The starting design was a 118-residue nanobody that sat against strands and loops of the endoribonuclease MazF from Bacillota, using all three complementarity-determining regions (CDRs). All structures and effects described here were computed, so each outcome reflects a prediction and not a laboratory measurement.

Target sequence: MMRRGDVYLADLSPVQGSEQGGIRPVVIIQNDTGNKYSPTVIVAAITGRINKAKIPTHVEIEKSKYKLDKDSVILLEQIRTLDKNRLKEKLTYLSDKKMKEVNNAIDISLGLHTIRSHKA

Starting nanobody: EVKLVESGGGLVQPGGSLRLSCAASGFSILLAEMGWYRQTPGKQRDLVADIDDFGYTGYGDSVKGRFTISRDNTKNTVYLQMNSLKPEDTAVYYCAAYRWGIIDKTYWGQGTQVTVSS

The two are predicted to dock like this:
């Protein structure tokens, strides 16, 4: 069963507008009830690169810790819903500590950081 | 066949500018992560700049503020604008393309020499 924080290789073709296309890693950010029962999942895109600009919706992940081909960035402003059959291979999963960073970036991206995470 | 061809290198004085081009064939850069690396003899290739298909860019510390990477998907080409060149920028510059998925490979061009000397 797929879980929140799992990283999958996903087929994002075809792509429209500014959405990414082609095959790339994504992280599951949908709650686990949805992961179990829904035909779809909510994901954030992962891209490779050295991140020079500090952007609050970006979360860095090290290749050596997570069995990725290269140092990567989770893009919490690049959220989309995918049909589950677009998920191909599970690559890894993120630690609880890393998912706290992801949760904070989601709050910022979606404007949810007003009361609990205003300064954290 | 995937092919990357760099051009635009040459000899330039300190403080000068060059624009490197990387023309891709055999695949579309539209969905690719593209980058520029440089190498001096006896050293590993260092990342100079990269750009993903979302348009996010990254730069090595020594070139930030002086170099700009861009892409033109309609020409299937990636550029590196190099301003305020210094002697330490002297290197062979390589274009690279990275594709996630079944074949996790970085494709490299043949390189173009940039020499910054008075």
């Amino acid at each position: 069963m797929m879980r929140r924080g799992d990283v999958y290789l996903a087929d994002l073709s075809p792509v429209q507008g500014s959405e990414q296309g082609g095959i790339r890693p994504v992280v599951i950010i949908q709650n686990d009830t949805g992961n179990k029962y829904s035909p779809t999942v909510i994901v954030a895109a992962i891209t490779g690169r050295i991140n020079k600009a500090k952007i609050p919706t970006h979360v860095e992940i090290e290749k050596s810790k997570y069995k990725l081909d290269k140092d990567s960035v989770i893009l919490l402003e690049q959220i989309r819903t995918l049909d589950k059959n677009r998920l191909k291979e599970k690559l890894t999963y993120l630690s609880d500590k890393k998912m706290k960073e992801v949760n904070n970036a989601i709050d910022i991206s979606l404007g949810l950081h007003t009361i609990r995470s205003h300064k954290a | 066949e995937v092919k990357l061809v760099e051009s635009g290198g040459g000899l330039v004085q300190p403080g000068g500018s060059l624009r490197l081009s990387c023309a891709a064939s055999g695949f579309s850069i539209l969905l690719a992560e593209m980058g520029w690396y440089r190498q001096t003899p006896g050293k590993q290739r260092d990342l100079v700049a990269d750009i993903d298909d979302f348009g996010y860019t990254g730069y090595g510390d020594s070139v930030k503020g002086r170099f700009t990477i861009s892409r033109d998907n309609t020409k299937n080409t990636v550029y590196l604008q190099m301003n305020s060149l210094k002697p330490e920028d002297t290197a062979v510059y390589y274009c690279a393309a990275y594709r996630w998925g079944i074949i996790d490979k970085t494709y490299w061009g043949q390189g173009t020499q940039v020499t910054v000397s008075s």

Residues are numbered sequentially along each chain, without an antibody numbering scheme, and every mutation was in the binder. In CDR1, Leu31 lay against target Gly21 and Gly22, while Glu33 made polar contacts with target Thr47, Gly48 and Lys70. In CDR2, Asp52 hydrogen-bonded to target Thr47, Asp53 paired with target Arg24, and Phe54 and Tyr56 met a patch around target Leu75. In CDR3, Tyr98 and Trp100 both rested on target Lys70. Framework Leu47 added a contact with target Ile50.

## Round 1: Positions 33, 58 and 98

Mutating glutamate 33 to isoleucine, glycine 58 to histidine and tyrosine 98 to threonine was computed to be unfavorable. Glu33 had formed a salt bridge with target Lys70 and hydrogen bonds with Thr47 and the Gly48 backbone, none of which an isoleucine side chain can make. Tyr98 had hydrogen-bonded to target Asp69. The variant could not be placed reliably, so its contacts were unknown.

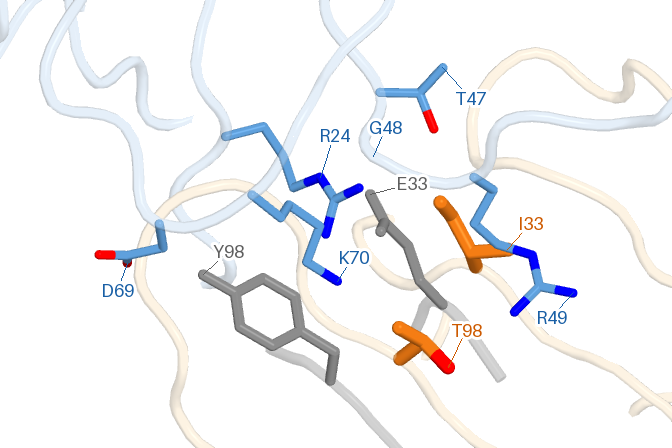
Glutamate 33 to isoleucine and tyrosine 98 to threonine near target Thr47, Asp69 and Lys70, with old side chains gray, new ones orange and target residues blue. In every panel, a dashed line is a polar contact in that particular model; only those that persist from model to model count as bonds in the text.

## Round 2: Positions 56, 58 and 98

Tyrosine 56 to phenylalanine, with glycine 58 to histidine and tyrosine 98 to threonine, was predicted to weaken binding greatly. Phenylalanine lacks the hydroxyl through which Tyr56 had bonded to target Glu77, and histidine added bulk in CDR2 near target Ile50. Either might have mattered, as might losing the ring at 98, but no dependable pose emerged.

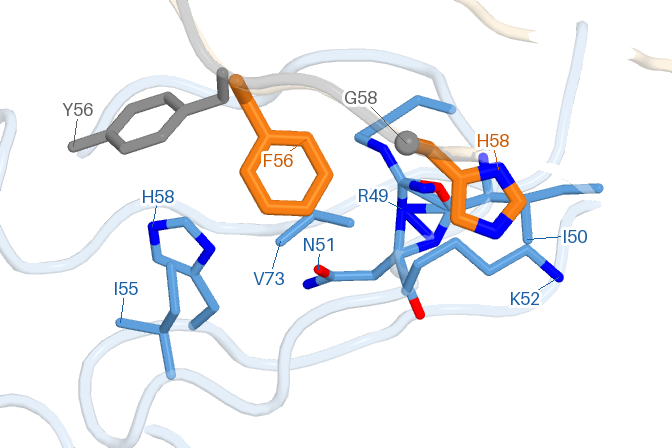
Tyrosine 56 to phenylalanine and glycine 58 to histidine, laid onto the earlier pose near target Ile50, Lys52 and His58.

## Round 3: Position 104

Aspartate 104 to serine was favored by the calculation and replaced the start as the baseline. This CDR3 aspartate had only grazed target Asp69, whereas serine settled against it and formed hydrogen bonds, one involving backbone. Exchanging a negative charge for a small hydrogen-bond donor probably relieved repulsion between the two carboxylates.

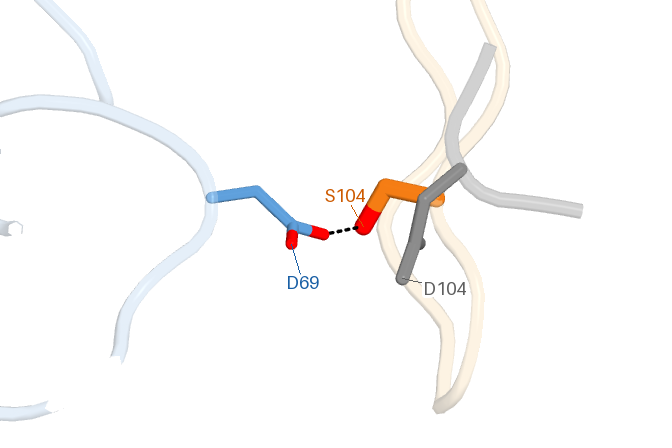
Aspartate 104 to serine beside target Asp69.

## Round 4: Positions 31, 98 and 99

The predicted effect of leucine 31 to tyrosine, tyrosine 98 to phenylalanine and arginine 99 to serine was positive, and all three were kept. In the baseline, Leu31 had touched target Ser13 and Gly22. Tyr31 covered Gly21 as well, perhaps because a flat ring suits exposed glycine backbone. Phe98 stayed on target Lys70, and Ser99 gave up marginal contacts with target Glu19 and Gln20. The individual contributions could not be separated.

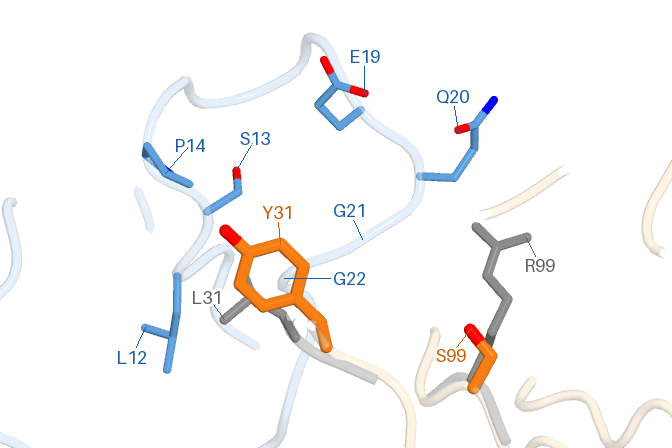
Leucine 31 to tyrosine and arginine 99 to serine near target Ser13 and the loop from Glu19 to Gly22.

## Round 5: Position 57

Threonine 57 to phenylalanine was computed to be neutral and was not retained. Both side chains merely brushed target Lys52 from CDR2, so the ring apparently found little surface to use. Elsewhere, binder Phe54 gained a contact with target Thr47, while binder Tyr31 lost one with target Ser13.

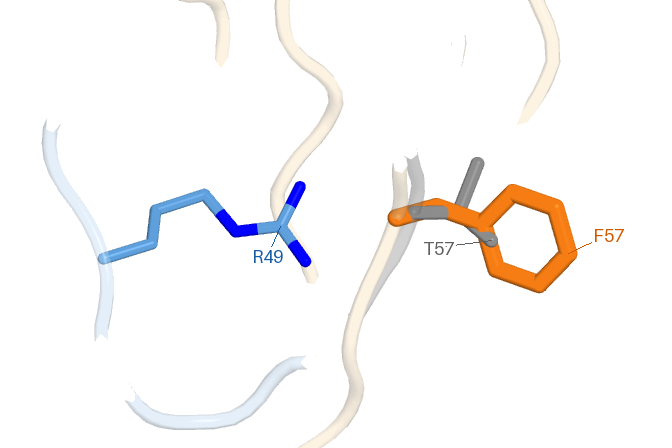
Threonine 57 to phenylalanine near target Arg49.

## Round 6: Positions 102 and 104

Isoleucine 102 to glutamine together with serine 104 to aspartate was expected to reduce affinity. In CDR3, Ile102 had leaned on target Glu89, but glutamine found no lasting partner. Asp104 lost the hydrogen bond to target Asp69 and presumably restored the repulsion inferred in round 3.

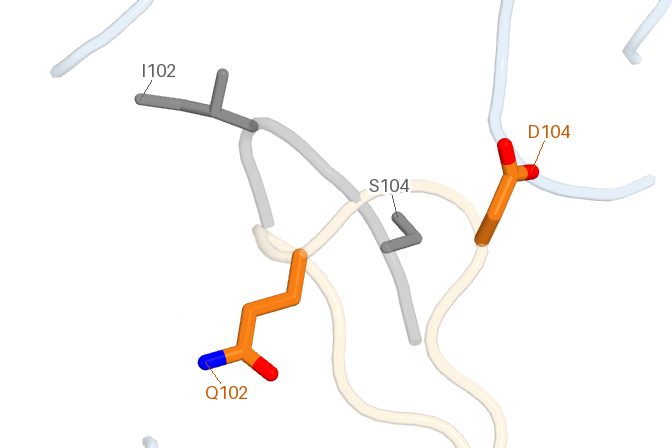
Isoleucine 102 to glutamine and serine 104 to aspartate, with the old binder laid onto the new pose and no target residue near enough to draw.

## Round 7: Positions 54 and 56

Phenylalanine 54 to tyrosine with tyrosine 56 to methionine was strongly disfavored by the calculation. Phe54 had nestled among target Arg24, Ala45, Leu75 and Gln78. Tyr54 lay against target Gln20 instead, suggesting that the partly nonpolar site accommodated a hydroxyl poorly. Met56 lost the hydrogen bond to target Glu77 and only skimmed target His58 and Leu75, so both aromatic contacts of CDR2 were disrupted at once.

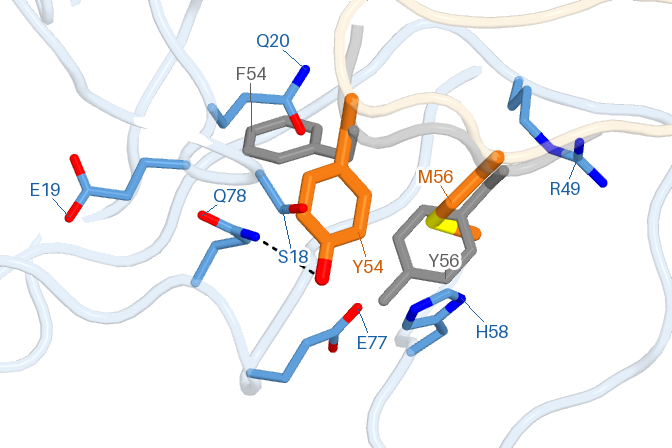
Phenylalanine 54 to tyrosine and tyrosine 56 to methionine near target Gln20, His58, Glu77 and Gln78.

## Round 8: Positions 31, 50 and 101

Combining tyrosine 31 to serine, aspartate 50 to glutamate and glycine 101 to glutamate had a strongly negative predicted effect. The pose was uncertain, leaving only the old contacts as a guide. The mutations removed the ring covering target Gly21 and Gly22, lengthened a CDR2 side chain already against target Ile50, and put a CDR3 charge near target Leu9, Ile23 and Asp69, a nonpolar and acidic setting.

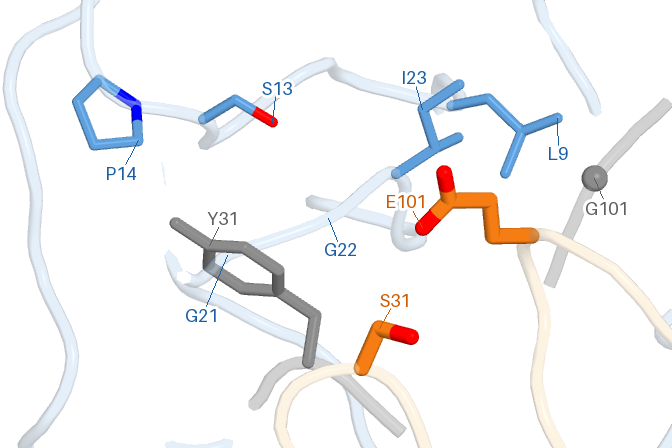
Tyrosine 31 to serine and glycine 101 to glutamate near target Leu9, Ser13, Gly21, Gly22 and Ile23.

## Round 9: Positions 33, 98 and 102

Glutamate 33 to leucine, phenylalanine 98 to glutamate and isoleucine 102 to tyrosine were together computed to be highly unfavorable. Leu33 touched target Gly48 and Ile50 but forfeited the glutamate's hydrogen bonds and salt bridge. Glu98 paired with target Lys70 in its place, and Tyr102 reached target Leu9 as well as Glu89. The new contacts apparently could not replace the original arrangement around the lysine.

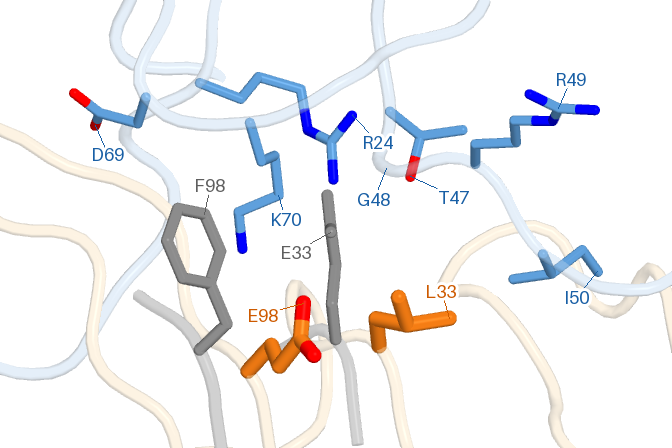
Glutamate 33 to leucine and phenylalanine 98 to glutamate near target Thr47, Gly48, Ile50 and Lys70.

## Round 10: Positions 99 and 102

Serine 99 to arginine with isoleucine 102 to arginine was predicted to strengthen binding, and both entered the baseline. Arg102 formed a salt bridge with target Glu89, where isoleucine had offered only nonpolar contact. Arg99 returned to the fringe of target Glu19 and Gln20. The salt bridge was the likelier explanation, although neither mutation was tested alone.

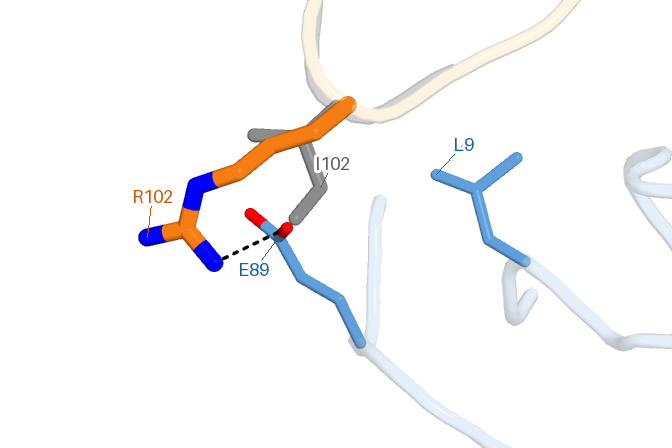
Isoleucine 102 to arginine near target Leu9 and Glu89.

## Round 11: Position 98

Phenylalanine 98 to aspartate was expected to reduce affinity sharply. Aspartate exchanged the ring's packing against target Lys70 for a salt bridge, while binder Asp52, Tyr59 and Trp100 lost contacts with target Thr47, Asn51 and Asp69, respectively. A ring along the lysine's hydrocarbon stem seemed more valuable than another charge partner, particularly with the acidic target Asp69 nearby.

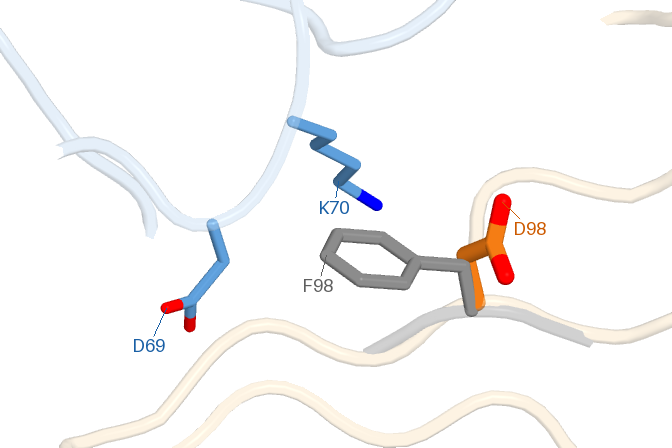
Phenylalanine 98 to aspartate beside target Asp69 and Lys70.

## Round 12: Position 26

Glycine 26 to aspartate left predicted binding essentially unchanged, and the baseline kept glycine. Neither residue made a persistent target contact, consistent with this part of CDR1 lying outside the interface.

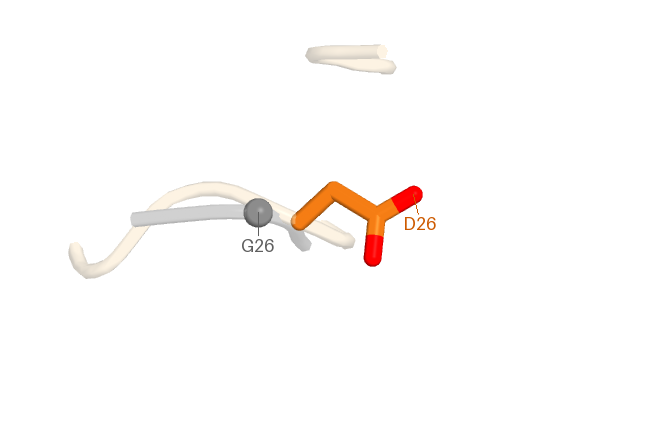
Glycine 26 to aspartate, with no target residue near enough to draw.

## Round 13: Position 58

The calculation disfavored glycine 58 to arginine. Glycine had scarcely reached target Ile50 and Asn51, whereas arginine pressed against Ile50 and hydrogen-bonded to the target Arg49 backbone. However, the neighboring binder Tyr59 lost its backbone hydrogen bond to target Asn51, suggesting that the added side chain hindered close approach to this loop.

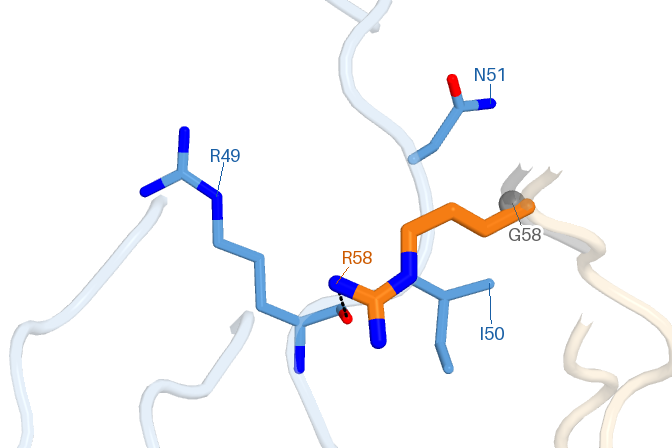
Glycine 58 to arginine beside target Arg49, Ile50 and Asn51.

## Round 14: Positions 56, 58 and 104

Tyrosine 56 to asparagine, glycine 58 to leucine and serine 104 to tryptophan were jointly predicted to weaken binding severely. No trustworthy placement was obtained. Plausible causes included losing the ring against target His58 and Leu75, crowding target Ile50, and replacing the small hydrogen-bond partner of target Asp69 with a bulky indole.

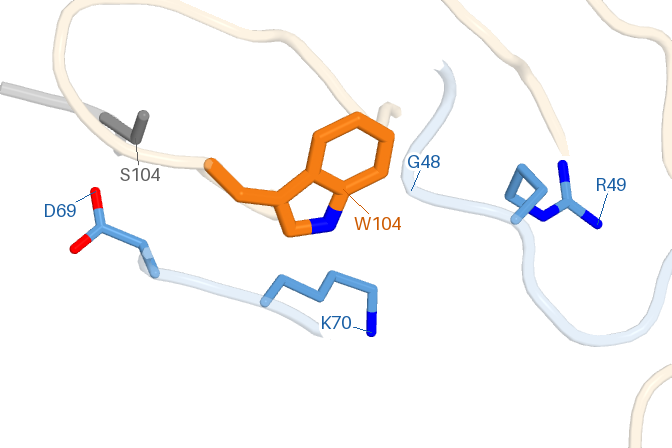
Serine 104 to tryptophan near target Gly48, Arg49, Asp69 and Lys70.

## Round 15: Position 58

Glycine 58 to histidine, this time alone, had a negative predicted effect. Like glycine, histidine made only glancing contact with target Ile50, and the backbone hydrogen bond from binder Tyr59 to target Asn51 disappeared again. The parallel with arginine supported the inference that glycine's small size was useful here.

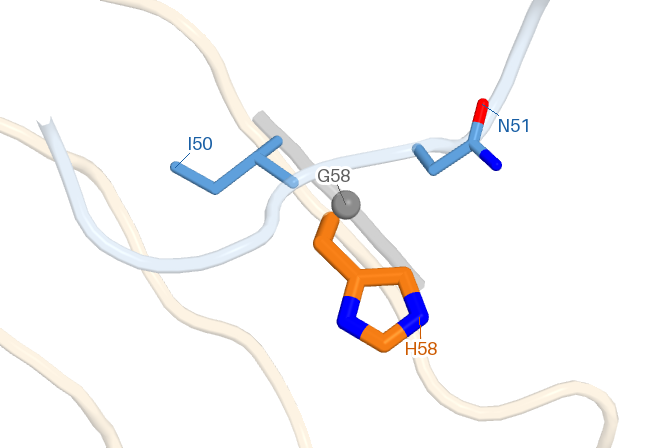
Glycine 58 to histidine beside target Ile50 and Asn51.

## Round 16: Position 98

Phenylalanine 98 to histidine was computed to be unfavorable. Both rings rested on target Lys70, so the contacts did not explain the difference. The smaller, more polar imidazole may have covered the lysine's hydrocarbon chain less effectively.

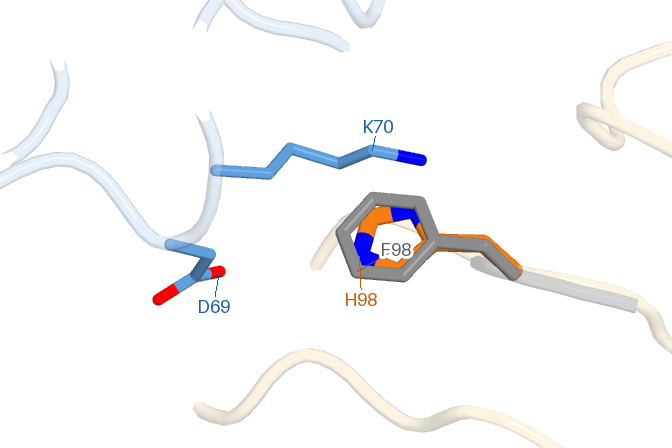
Phenylalanine 98 to histidine beside target Asp69 and Lys70.

## Round 17: Position 52

Aspartate 52 to leucine was expected to reduce affinity substantially. Leucine kept contact with target Ile50 and reached Gly48 but could not hydrogen-bond to target Thr47. Binder Phe54 also came away from target Arg24, while binder Leu30 and Asp53 picked up target Gln20. The aspartate therefore seemed to help hold CDR2 in register.

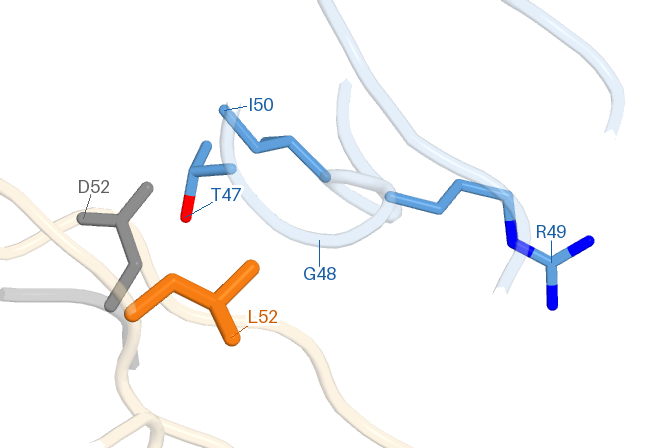
Aspartate 52 to leucine near target Thr47, Gly48 and Ile50.

## Round 18: Positions 99 and 100

Arginine 99 to asparagine with tryptophan 100 to valine was heavily disfavored by the calculation. Trp100 had spanned target Arg24, Pro25, Asp69 and Lys70, a surface too broad for valine, whereas Arg99 had been peripheral. Losing the indole was the more plausible cause, but the paired mutations and an unresolved pose left this uncertain.

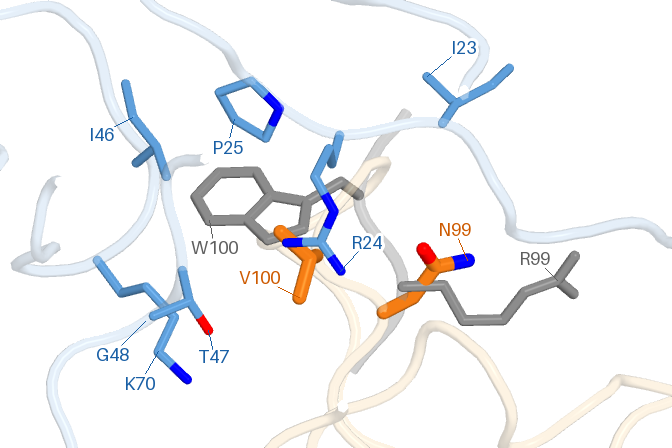
Arginine 99 to asparagine and tryptophan 100 to valine near target Arg24, Pro25 and Lys70.

## Round 19: Positions 26 and 33

The predicted effect of glycine 26 to methionine with glutamate 33 to aspartate was negative. Position 26 again stayed clear of the target. Asp33 retained the bonds to target Gly48 and Lys70 but lost the one to Thr47, and binder Tyr59 lost its bond to target Asn51. Aspartate, one methylene shorter, probably supplied the charge without sufficient reach.

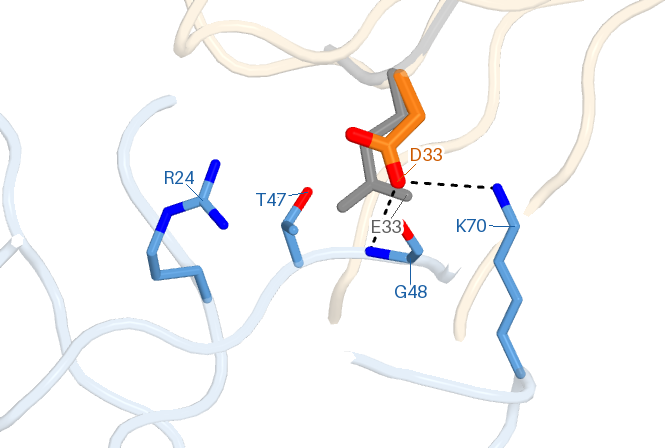
Glutamate 33 to aspartate near target Arg24, Thr47, Gly48 and Lys70.

## The resulting design and the preferences of MazF

The best design was the baseline established in round 10: EVKLVESGGGLVQPGGSLRLSCAASGFSILYAEMGWYRQTPGKQRDLVADIDDFGYTGYGDSVKGRFTISRDNTKNTVYLQMNSLKPEDTAVYYCAAFRWGRISKTYWGQGTQVTVSS

It differed from the start by leucine 31 to tyrosine, tyrosine 98 to phenylalanine, isoleucine 102 to arginine and aspartate 104 to serine. Its interface was modelled with confidence, and it was computed to be far more favorable than the starting design.

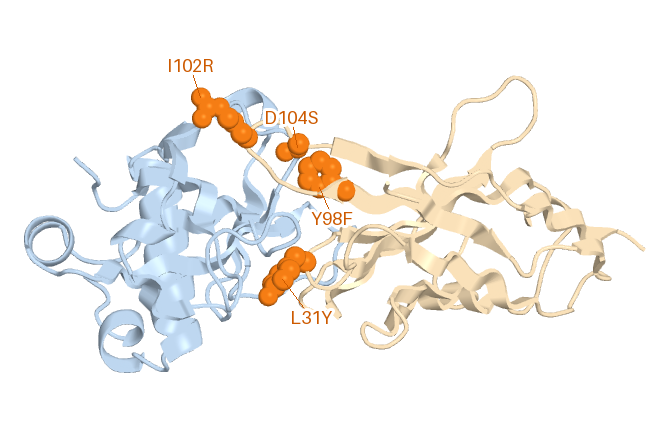
The final complex, with MazF pale blue, the nanobody pale orange and side chains that differ from the start as orange spheres.

The predictions favored a binder that brought aromatic surfaces to this face of MazF: Phe54 among target Arg24, Ala45 and Leu75, Tyr56 with its hydroxyl on target Glu77, and Phe98 and Trp100 against target Lys70. Tyr31 covered the target's glycine-rich loop. Of these positions, only 98 was varied alone. Well-placed acids accompanied the rings, with Glu33 long enough to join target Thr47, Gly48 and Lys70, Asp52 bonded to Thr47, and the unvaried Asp53 paired with target Arg24.

Opposite the target's acidic residues, the predictions favored a small neutral donor at 104 for Asp69 and, probably, a positive charge at 102 for Glu89. Glycine was preferred at binder position 58, where it appeared to let the Tyr59 backbone reach target Asn51. The changes to avoid, on this evidence, were added bulk at 58, acids at 98 or 104, nonpolar replacements at 33 or 52, and loss of the central rings, even when a new salt bridge or packing contact came in exchange.